# Reshaping a minibinder's interface with FliW

The target is flagellar assembly factor FliW from Desulfoluna: MIIPTRQFGSVDIEEEKIVSMPKGMPGFPGKEKFILLSHEEIDPILSFQSVDDPDLAFALMDPFLFMPDYAIDLDAAVRDMAWDVEKPEEIFLYSIINASSDRPEEITANLAGPLLVHTGINEAVQLVITDERYSHKHQIFAAEEAQAEG

The starting design is a 67-residue minibinder: NKEEFVEEFAEFFQELGLPEEFAYNLALYMYKKYDPDWRDTYAENPEEVKKIFKEFIESIIEFLANQ

Predicted complex (target, then binder):
Amino acid sequence: MIIPTRQFGSVDIEEEKIVSMPKGMPGFPGKEKFILLSHEEIDPILSFQSVDDPDLAFALMDPFLFMPDYAIDLDAAVRDMAWDVEKPEEIFLYSIINASSDRPEEITANLAGPLLVHTGINEAVQLVITDERYSHKHQIFAAEEAQAEG
Amino acid sequence: NKEEFVEEFAEFFQELGLPEEFAYNLALYMYKKYDPDWRDTYAENPEEVKKIFKEFIESIIEFLANQ
């Protein structure tokens, strides 16, 4: 099927690859169908694109690229979703990346709300992590020295 | 070889503004992902490969800023 996207124009997707979010995407009620899009120009970033809203997509990155000691309780999440996991490689963990400007220091990862994806059944859930070590606005690029006026 | 690539590109990414751990892991990611398609290109023209990766980092930042 073909869906419109703001970021990539019209994209031909396989309906069987649509990722459902049965508990919804927090802050976006009714947005329960997404597709993972990859493009060579932005890899290792993935786009988690709403199937129903061309303007709604989330940039995803593997948090272990910038925080190799990132650790959460995946077993609890799997139990809460009642997921049957046949192989560990069916489960992927992503950080949602946000940017408030084109300044590198304002590009952040939400470590408190990672996305967990089960590729065997094409379901995802956004977790809520209450560990104080994990910020919802973790900087992933080095900041330039701040201007004196700033 | 792998160690030479990863060390060299990690230093390069740090020069572009990436923190040390991110720079190292990104260099390792690129090595694993593009192996073996670009290894011959790198051996013949390492400055062209560095230019490509610099433009790649810039494209990521621009994409994130415009999402």

The site on FliW has a hydrophobic surface that includes Phe8, Ile42, Pro44, Ile45, Met61, Leu65, Phe66, Ile97, Ile107, Ile140 and Phe141. One target loop adds the acidic Glu40, Glu41 and Asp43, and another, from Gln139 to Ala142, offers backbone for hydrogen bonding. The binder engages the site mainly through helix 2, the loop before it, and helix 4.

All structures and binding outcomes here come from computation, not experiment. Each trial modifies the running best, initially the starting design, and all substitutions are in the binder.

## Aromatic side chains of helices 2 and 4

Trial 1 makes F22L, and predicted affinity is essentially unchanged. In helix 2, binder Phe22 lies against target Met61, Leu65, Phe66, Ile140 and Phe141. The smaller leucine loses Met61 and Ile140, and binder Gly17 loses its backbone hydrogen bond to target Ala142. The remaining hydrophobic contact apparently suffices, but with no gain, Phe22 stays.

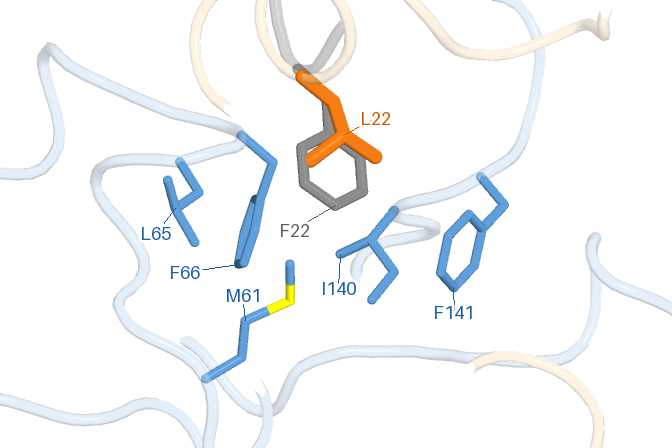
F22L, with the old side chain in gray, the new one in orange, and target Met61, Leu65, Phe66, Ile140 and Phe141 in blue. Dashes in these pictures mark polar contacts in a single prediction; the text counts only contacts that most of the models share.

Trial 2 pairs F22Y with L26Y, and the result is expected to be a much weaker binder. It cannot be placed reliably on the target. Binder Phe22 and Leu26 both meet nonpolar surface, the latter at target Pro44, so added hydroxyls and bulk may be hard to accommodate. Either substitution could be responsible, and both are dropped.

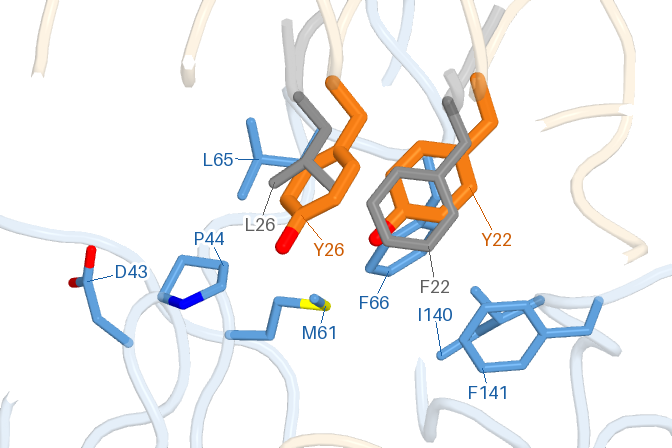
F22Y and L26Y near target Pro44, Met61, Leu65, Phe66 and Phe141.

Trial 3 introduces F56Y in helix 4, and the modelled interface improves. Binder Phe56 rests against target Asp43. Tyrosine keeps that contact and adds a hydrogen bond to the Asp43 backbone. A ring with a polar tip plausibly suits this polar loop, adding a directional bond without giving up packing. This variant becomes the running best.

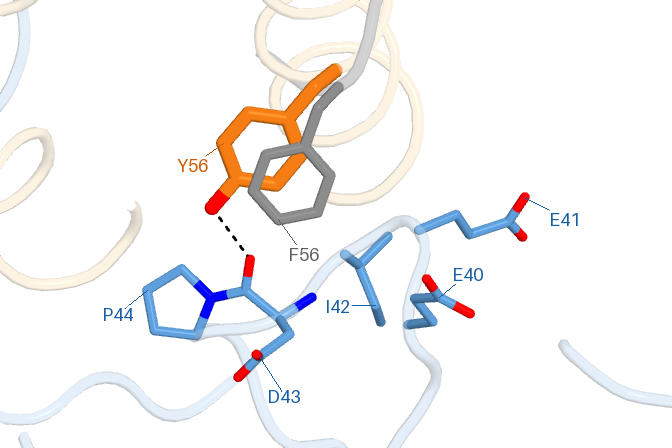
F56Y beside the target loop from Glu40 to Pro44.

Trial 4 combines Y56F and F63W, and predicted affinity decreases sharply. No dependable binding mode emerges. Y56F removes the hydrogen-bonding hydroxyl but only restores the starting residue, which points to tryptophan as the larger problem. Binder Phe63, in helix 4, fits among target Gln7, Phe8, Ile42 and Ile45, where an indole may be too large. The running best keeps Tyr56 and Phe63.

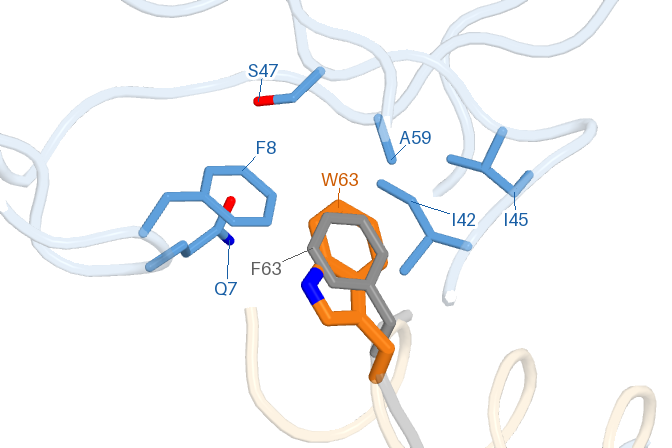
F63W among target Gln7, Phe8, Ile42 and Ile45.

## Around the loop before helix 2, and across to helix 4

Trial 5, G17Y with N25V, is expected to reduce affinity. In the binder's loop, Tyr17 retains the backbone hydrogen bond to target Ala142 and adds contact with Ala142 and Glu144 through Gln147. In helix 2, Val25 still touches target Leu65 but cannot make asparagine's hydrogen bonds to the Phe64 and Leu65 backbone. Binder Glu21 also loses target Pro68. The cost could lie in these losses or in replacing a flexible glycine, and the pair is discarded.

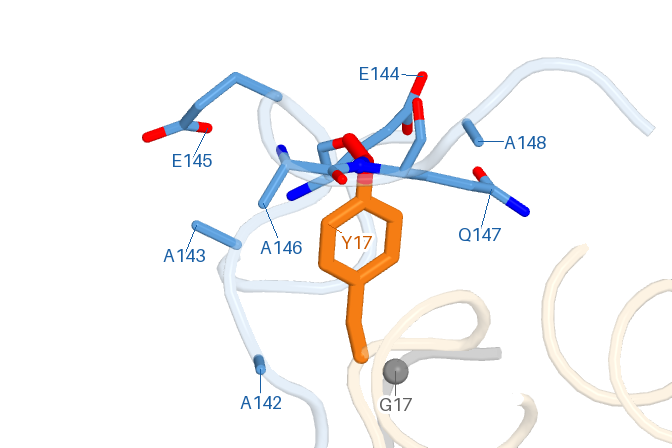
G17Y alongside target residues Ala142 to Ala148.

With E15K and I60F in trial 6, the modelled interface deteriorates severely. Binder Glu15, in helix 1, has no steady contact, and lysine only grazes target Gln147. In helix 4, position 60 trades target Ile42 for Pro44, Ile45, Met61 and Phe141, while binder Ile61 loses target Ile107. The bulky ring may disturb how the helix sits despite touching more residues, though it is not tested alone. Neither substitution is kept.

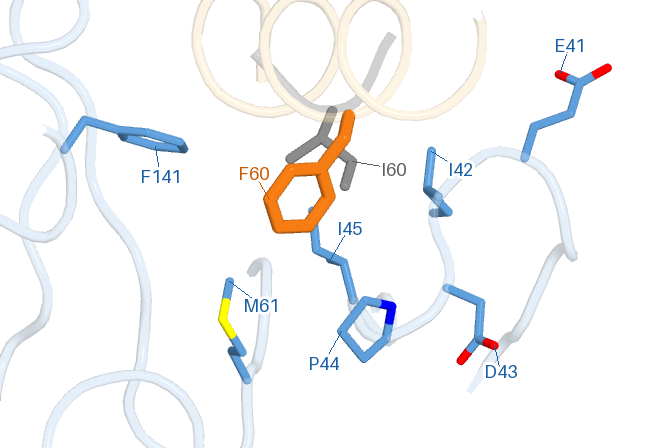
I60F with target Ile42, Pro44, Ile45, Met61 and Phe141.

## The end of helix 4 and the face of helix 2

Trial 7 makes F63I and L64E, and predicted affinity decreases greatly. The complex is too uncertain to assign new contacts. Binder Leu64 normally sits among target Ile45, Ile97 and Ile107, where burying a carboxylate should be costly. Isoleucine also removes the aromatic ring next to target Phe8. Both may contribute, and the running best stands.

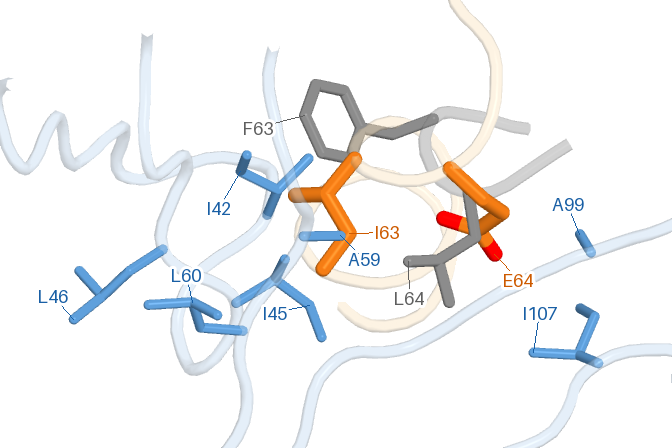
L64E and F63I, laid onto the earlier design's pose, near target Ile42, Ile45, Ala59 and Ile107.

Trial 8 couples Y29M with L64E and is expected to give a far weaker binder. Again there is no reliable placement. In helix 2, binder Tyr29 lies against target Asp43 and Pro44 and hydrogen-bonds to Asp43, a bond methionine cannot reproduce. A second poor result with Glu64 strengthens the suspicion against charge there without isolating it. Both substitutions are set aside.

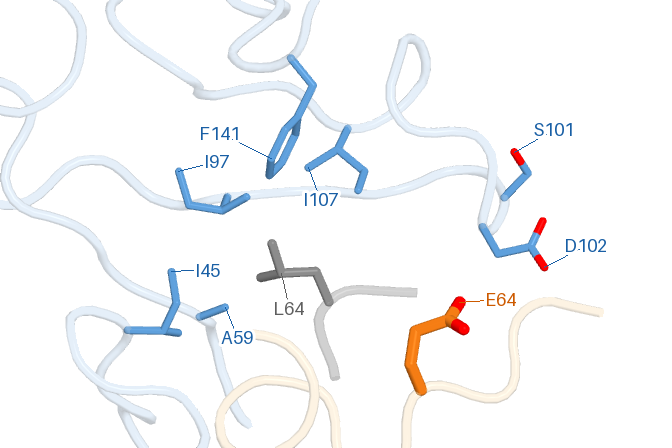
L64E, superimposed on the earlier design's pose, with target Ile45, Ile97, Ile107 and Phe141.

Trial 9 tests I61R, and predicted affinity holds about level. Binder Ile61 touches target Ile107 and Phe141, whereas arginine touches Pro104 and Phe141. Its aliphatic stem probably supplies the packing while the charged tip stays solvated, suggesting a partly exposed position. Ile61 is retained.

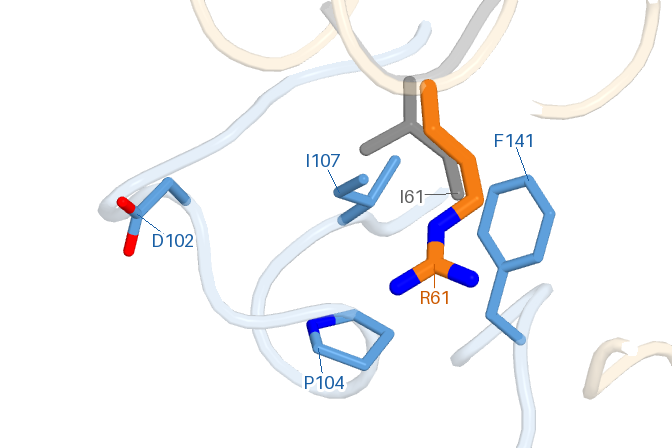
I61R near target Asp102, Pro104, Ile107 and Phe141.

Trial 10 makes F63P alone, which is expected to reduce affinity drastically. The model finds no convincing bound arrangement. Proline removes the ring that meets target Gln7, Phe8, Ile42 and Ile45, and it lacks the amide hydrogen a helix needs. Lost packing and a distorted helix 4 are both plausible causes, and Phe63 stays.

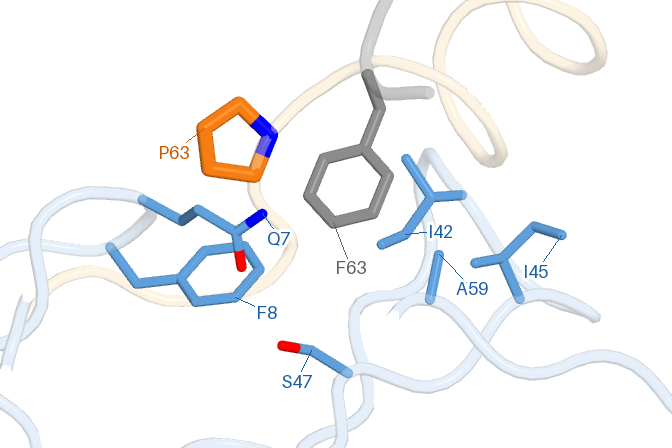
F63P, placed on the earlier design's pose, among target Gln7, Phe8, Ile42 and Ile45.

Trial 11 joins F63I to N66I, and the modelled interface deteriorates greatly. Its new contacts cannot be read with confidence. Binder Asn66 hydrogen-bonds to target Arg6 through its own backbone, which isoleucine could in principle still do. That makes the missing Phe63 ring the likelier cause, and the pair is rejected.

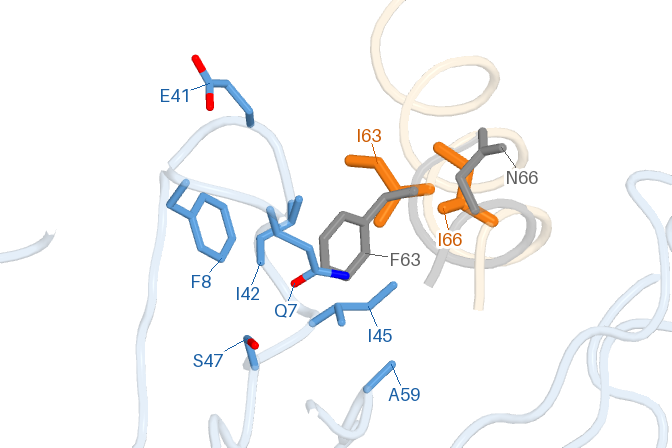
F63I and N66I with target Gln7, Phe8, Glu41, Ile42 and Ile45.

In trial 12, L26E and F63H together are expected to make a much weaker binder. The binding mode is unresolved. Glutamate brings charge to where binder Leu26 meets target Pro44, and histidine offers a smaller, more polar ring to target Phe8, Ile42 and Ile45. Either could undermine hydrophobic packing, and neither carries forward.

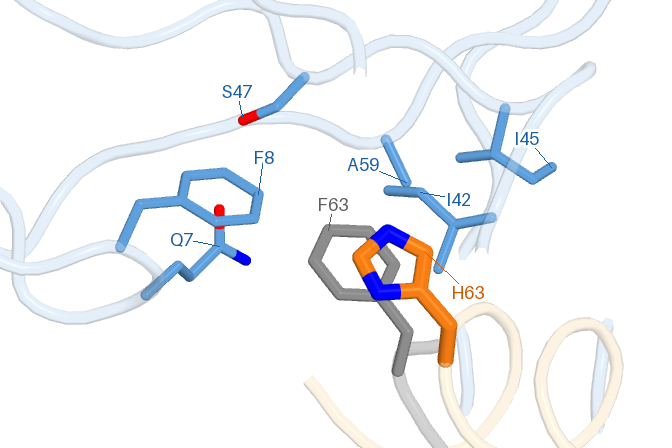
F63H, overlaid on the earlier design's pose, beside target Gln7, Phe8, Ile42 and Ile45.

Trial 13 brings I61V and N66D, and predicted affinity decreases. Binder Val61 keeps target Ile107 and Phe141, and Asp66 adds a salt bridge to target Arg6 while preserving the backbone bond. Elsewhere, binder Phe22 loses target Phe141. The contacts explain this result poorly, although a solvated salt bridge may be worth little against looser packing. The running best is unchanged.

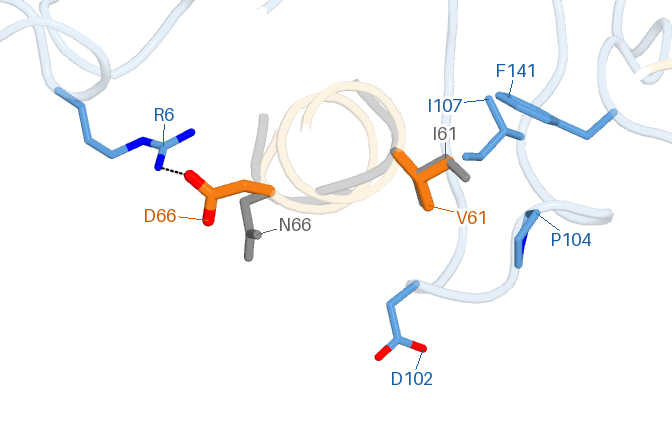
I61V and N66D near target Arg6, Pro104, Ile107 and Phe141.

## Helix 2 beside target Leu65 and Pro68

Trial 14, E21T with M30H, is expected to enhance affinity. Binder Thr21 touches target Pro68 as glutamate does, and His30 brushes target Asp43, where methionine has no steady contact. Binder Tyr56 gains target Glu41, while Phe22 loses target Phe141, so that loss need not be harmful. These small shifts give no clear cause, though removing a charge beside the nonpolar proline may help. Both substitutions enter the running best.

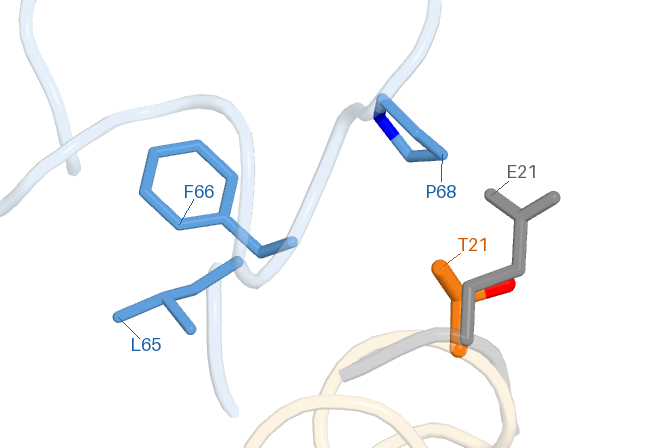
E21T next to target Leu65, Phe66 and Pro68.

Trial 15 makes N25H, and the modelled interface is about as good as before. Histidine gives up binder Asn25's hydrogen bonds to the target backbone but touches both Leu65 and Pro68. Binder Phe22 regains target Phe141, and Ile61 loses a contact it has in the running best with target Pro104. Packing may offset the lost bonds, which appear dispensable here. Asn25 remains.

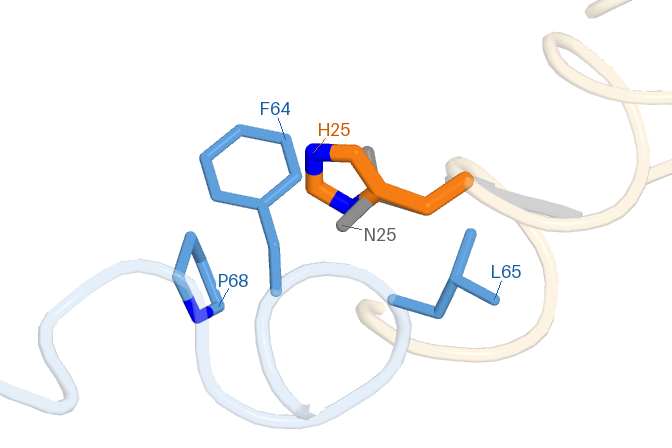
N25H beside target Phe64, Leu65 and Pro68.

Trial 16 tests T21I, with no appreciable change in predicted affinity. Both β-branched side chains rest against target Pro68, suggesting that threonine's hydroxyl contributes little. The running best keeps Thr21.

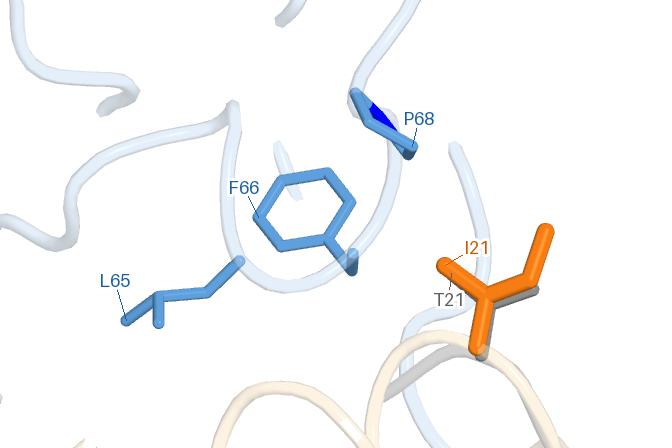
T21I with target Leu65, Phe66 and Pro68.

## The target surfaces around Phe8 and Ile140

Trial 17 combines F22Y and F63Y, and the design is expected to be a weaker binder. Binder Tyr63 keeps phenylalanine's contacts, reaches target Ala59 and hydrogen-bonds to Ser47. Binder Tyr22 exchanges target Phe66 for Phe141. Despite some new packing elsewhere, binder Ile61 loses target Pro104 and Ile107, and binder Gln67 loses a backbone hydrogen bond to target Arg6. Burying the hydroxyls may cost more than the new bond returns, and neither tyrosine is adopted.

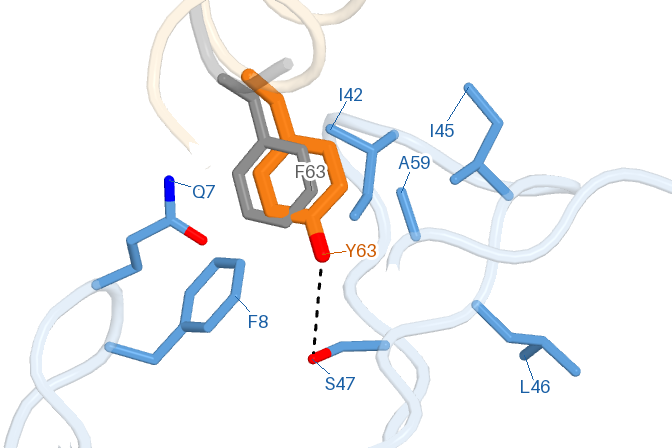
F63Y among target Gln7, Phe8, Ile42, Ile45, Ser47 and Ala59.

Trial 18 makes E15D and F63R, and predicted affinity decreases steeply. Binder position 15 has no steady contact with either acid. Binder Arg63 still touches target Phe8 and Ile42 but loses Gln7 and Ile45, and Ile61 loses target Pro104. A flexible, charged side chain in this largely hydrophobic pocket is the probable cause. The running best stands.

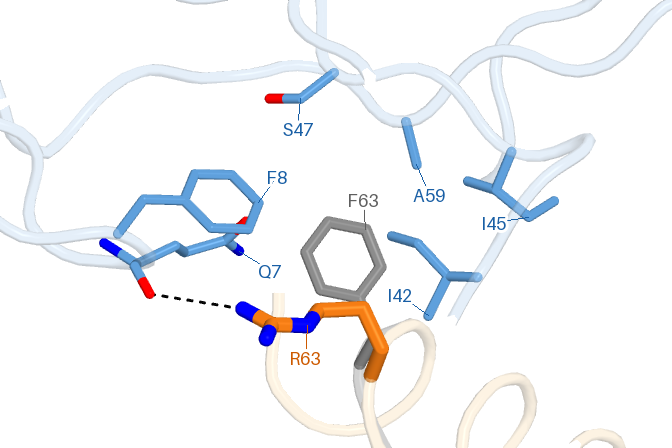
F63R near target Gln7, Phe8, Ile42 and Ile45.

Trial 19 pairs E15K with P19K, and the modelled interface improves. In the binder's loop, Pro19 touches target Ile140 and Phe141. Lysine extends that contact to Gln139 and Ala142, hydrogen-bonds to Gln139, and forms a backbone-to-backbone bond with Ile140, plausibly through the amide hydrogen that proline lacks. Binder Thr21 gains target Phe66, and binder Lys33 gains a salt bridge to target Glu40. Binder Ile61 and Gln67 lose the same contacts as in trial 17, so these seem nonessential. Binder Lys15 only skims target Gln147, making P19K the likelier contributor, although the two are not separated. Both are kept.

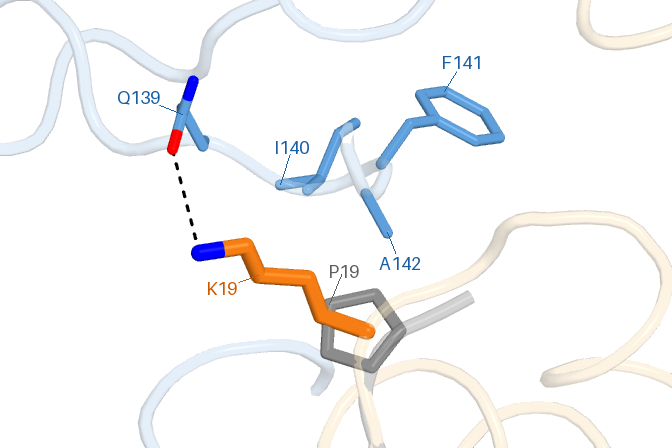
P19K against target Gln139, Ile140, Phe141 and Ala142.

## The whole interface

The overall best carries E15K, P19K, E21T, M30H and F56Y, and is expected to be a much stronger binder than the starting design.

Its sequence is: NKEEFVEEFAEFFQKLGLKETFAYNLALYHYKKYDPDWRDTYAENPEEVKKIFKEYIESIIEFLANQ

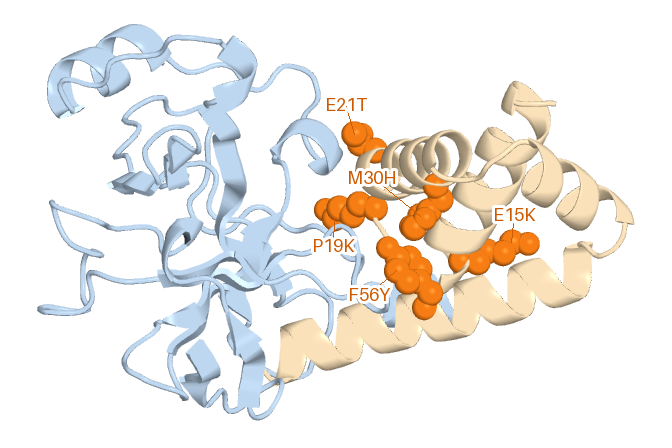
The final complex, with the target in pale blue, the binder in pale orange, and side chains that differ from the start as orange spheres.

Against FliW, the predictions favor a closely fitted hydrophobic face on helix 4. Binder Phe63 sits by target Phe8, Ile42 and Ile45, Leu64 by target Ile97 and Ile107, and Ile60 by target Ile42 and Ile45. Every variant that replaces one of these has lower predicted affinity, although most carry a second substitution. On helix 2, nonpolar side chains are favored at positions 22 and 26, with leucine about equal to phenylalanine at 22.

Around that core, the predictions favor polar groups that meet the target's loops. The clearest case is binder Tyr56, bonding to the backbone of target Asp43, while binder Tyr29 and Lys33 engage the same acidic loop. Binder Gly17 and Lys19 pair with the backbone of target Ala142 and Ile140. There is some latitude at binder positions 21, 25 and 61, which accept isoleucine, histidine and arginine respectively.

The predictions argue against charge at binder positions 26, 63 and 64, extra bulk at 60 and 63, and proline or loss of the ring at 63. They also caution against adding contacts for their own sake, since a new salt bridge, hydrogen bond or wider footprint can accompany lower predicted affinity.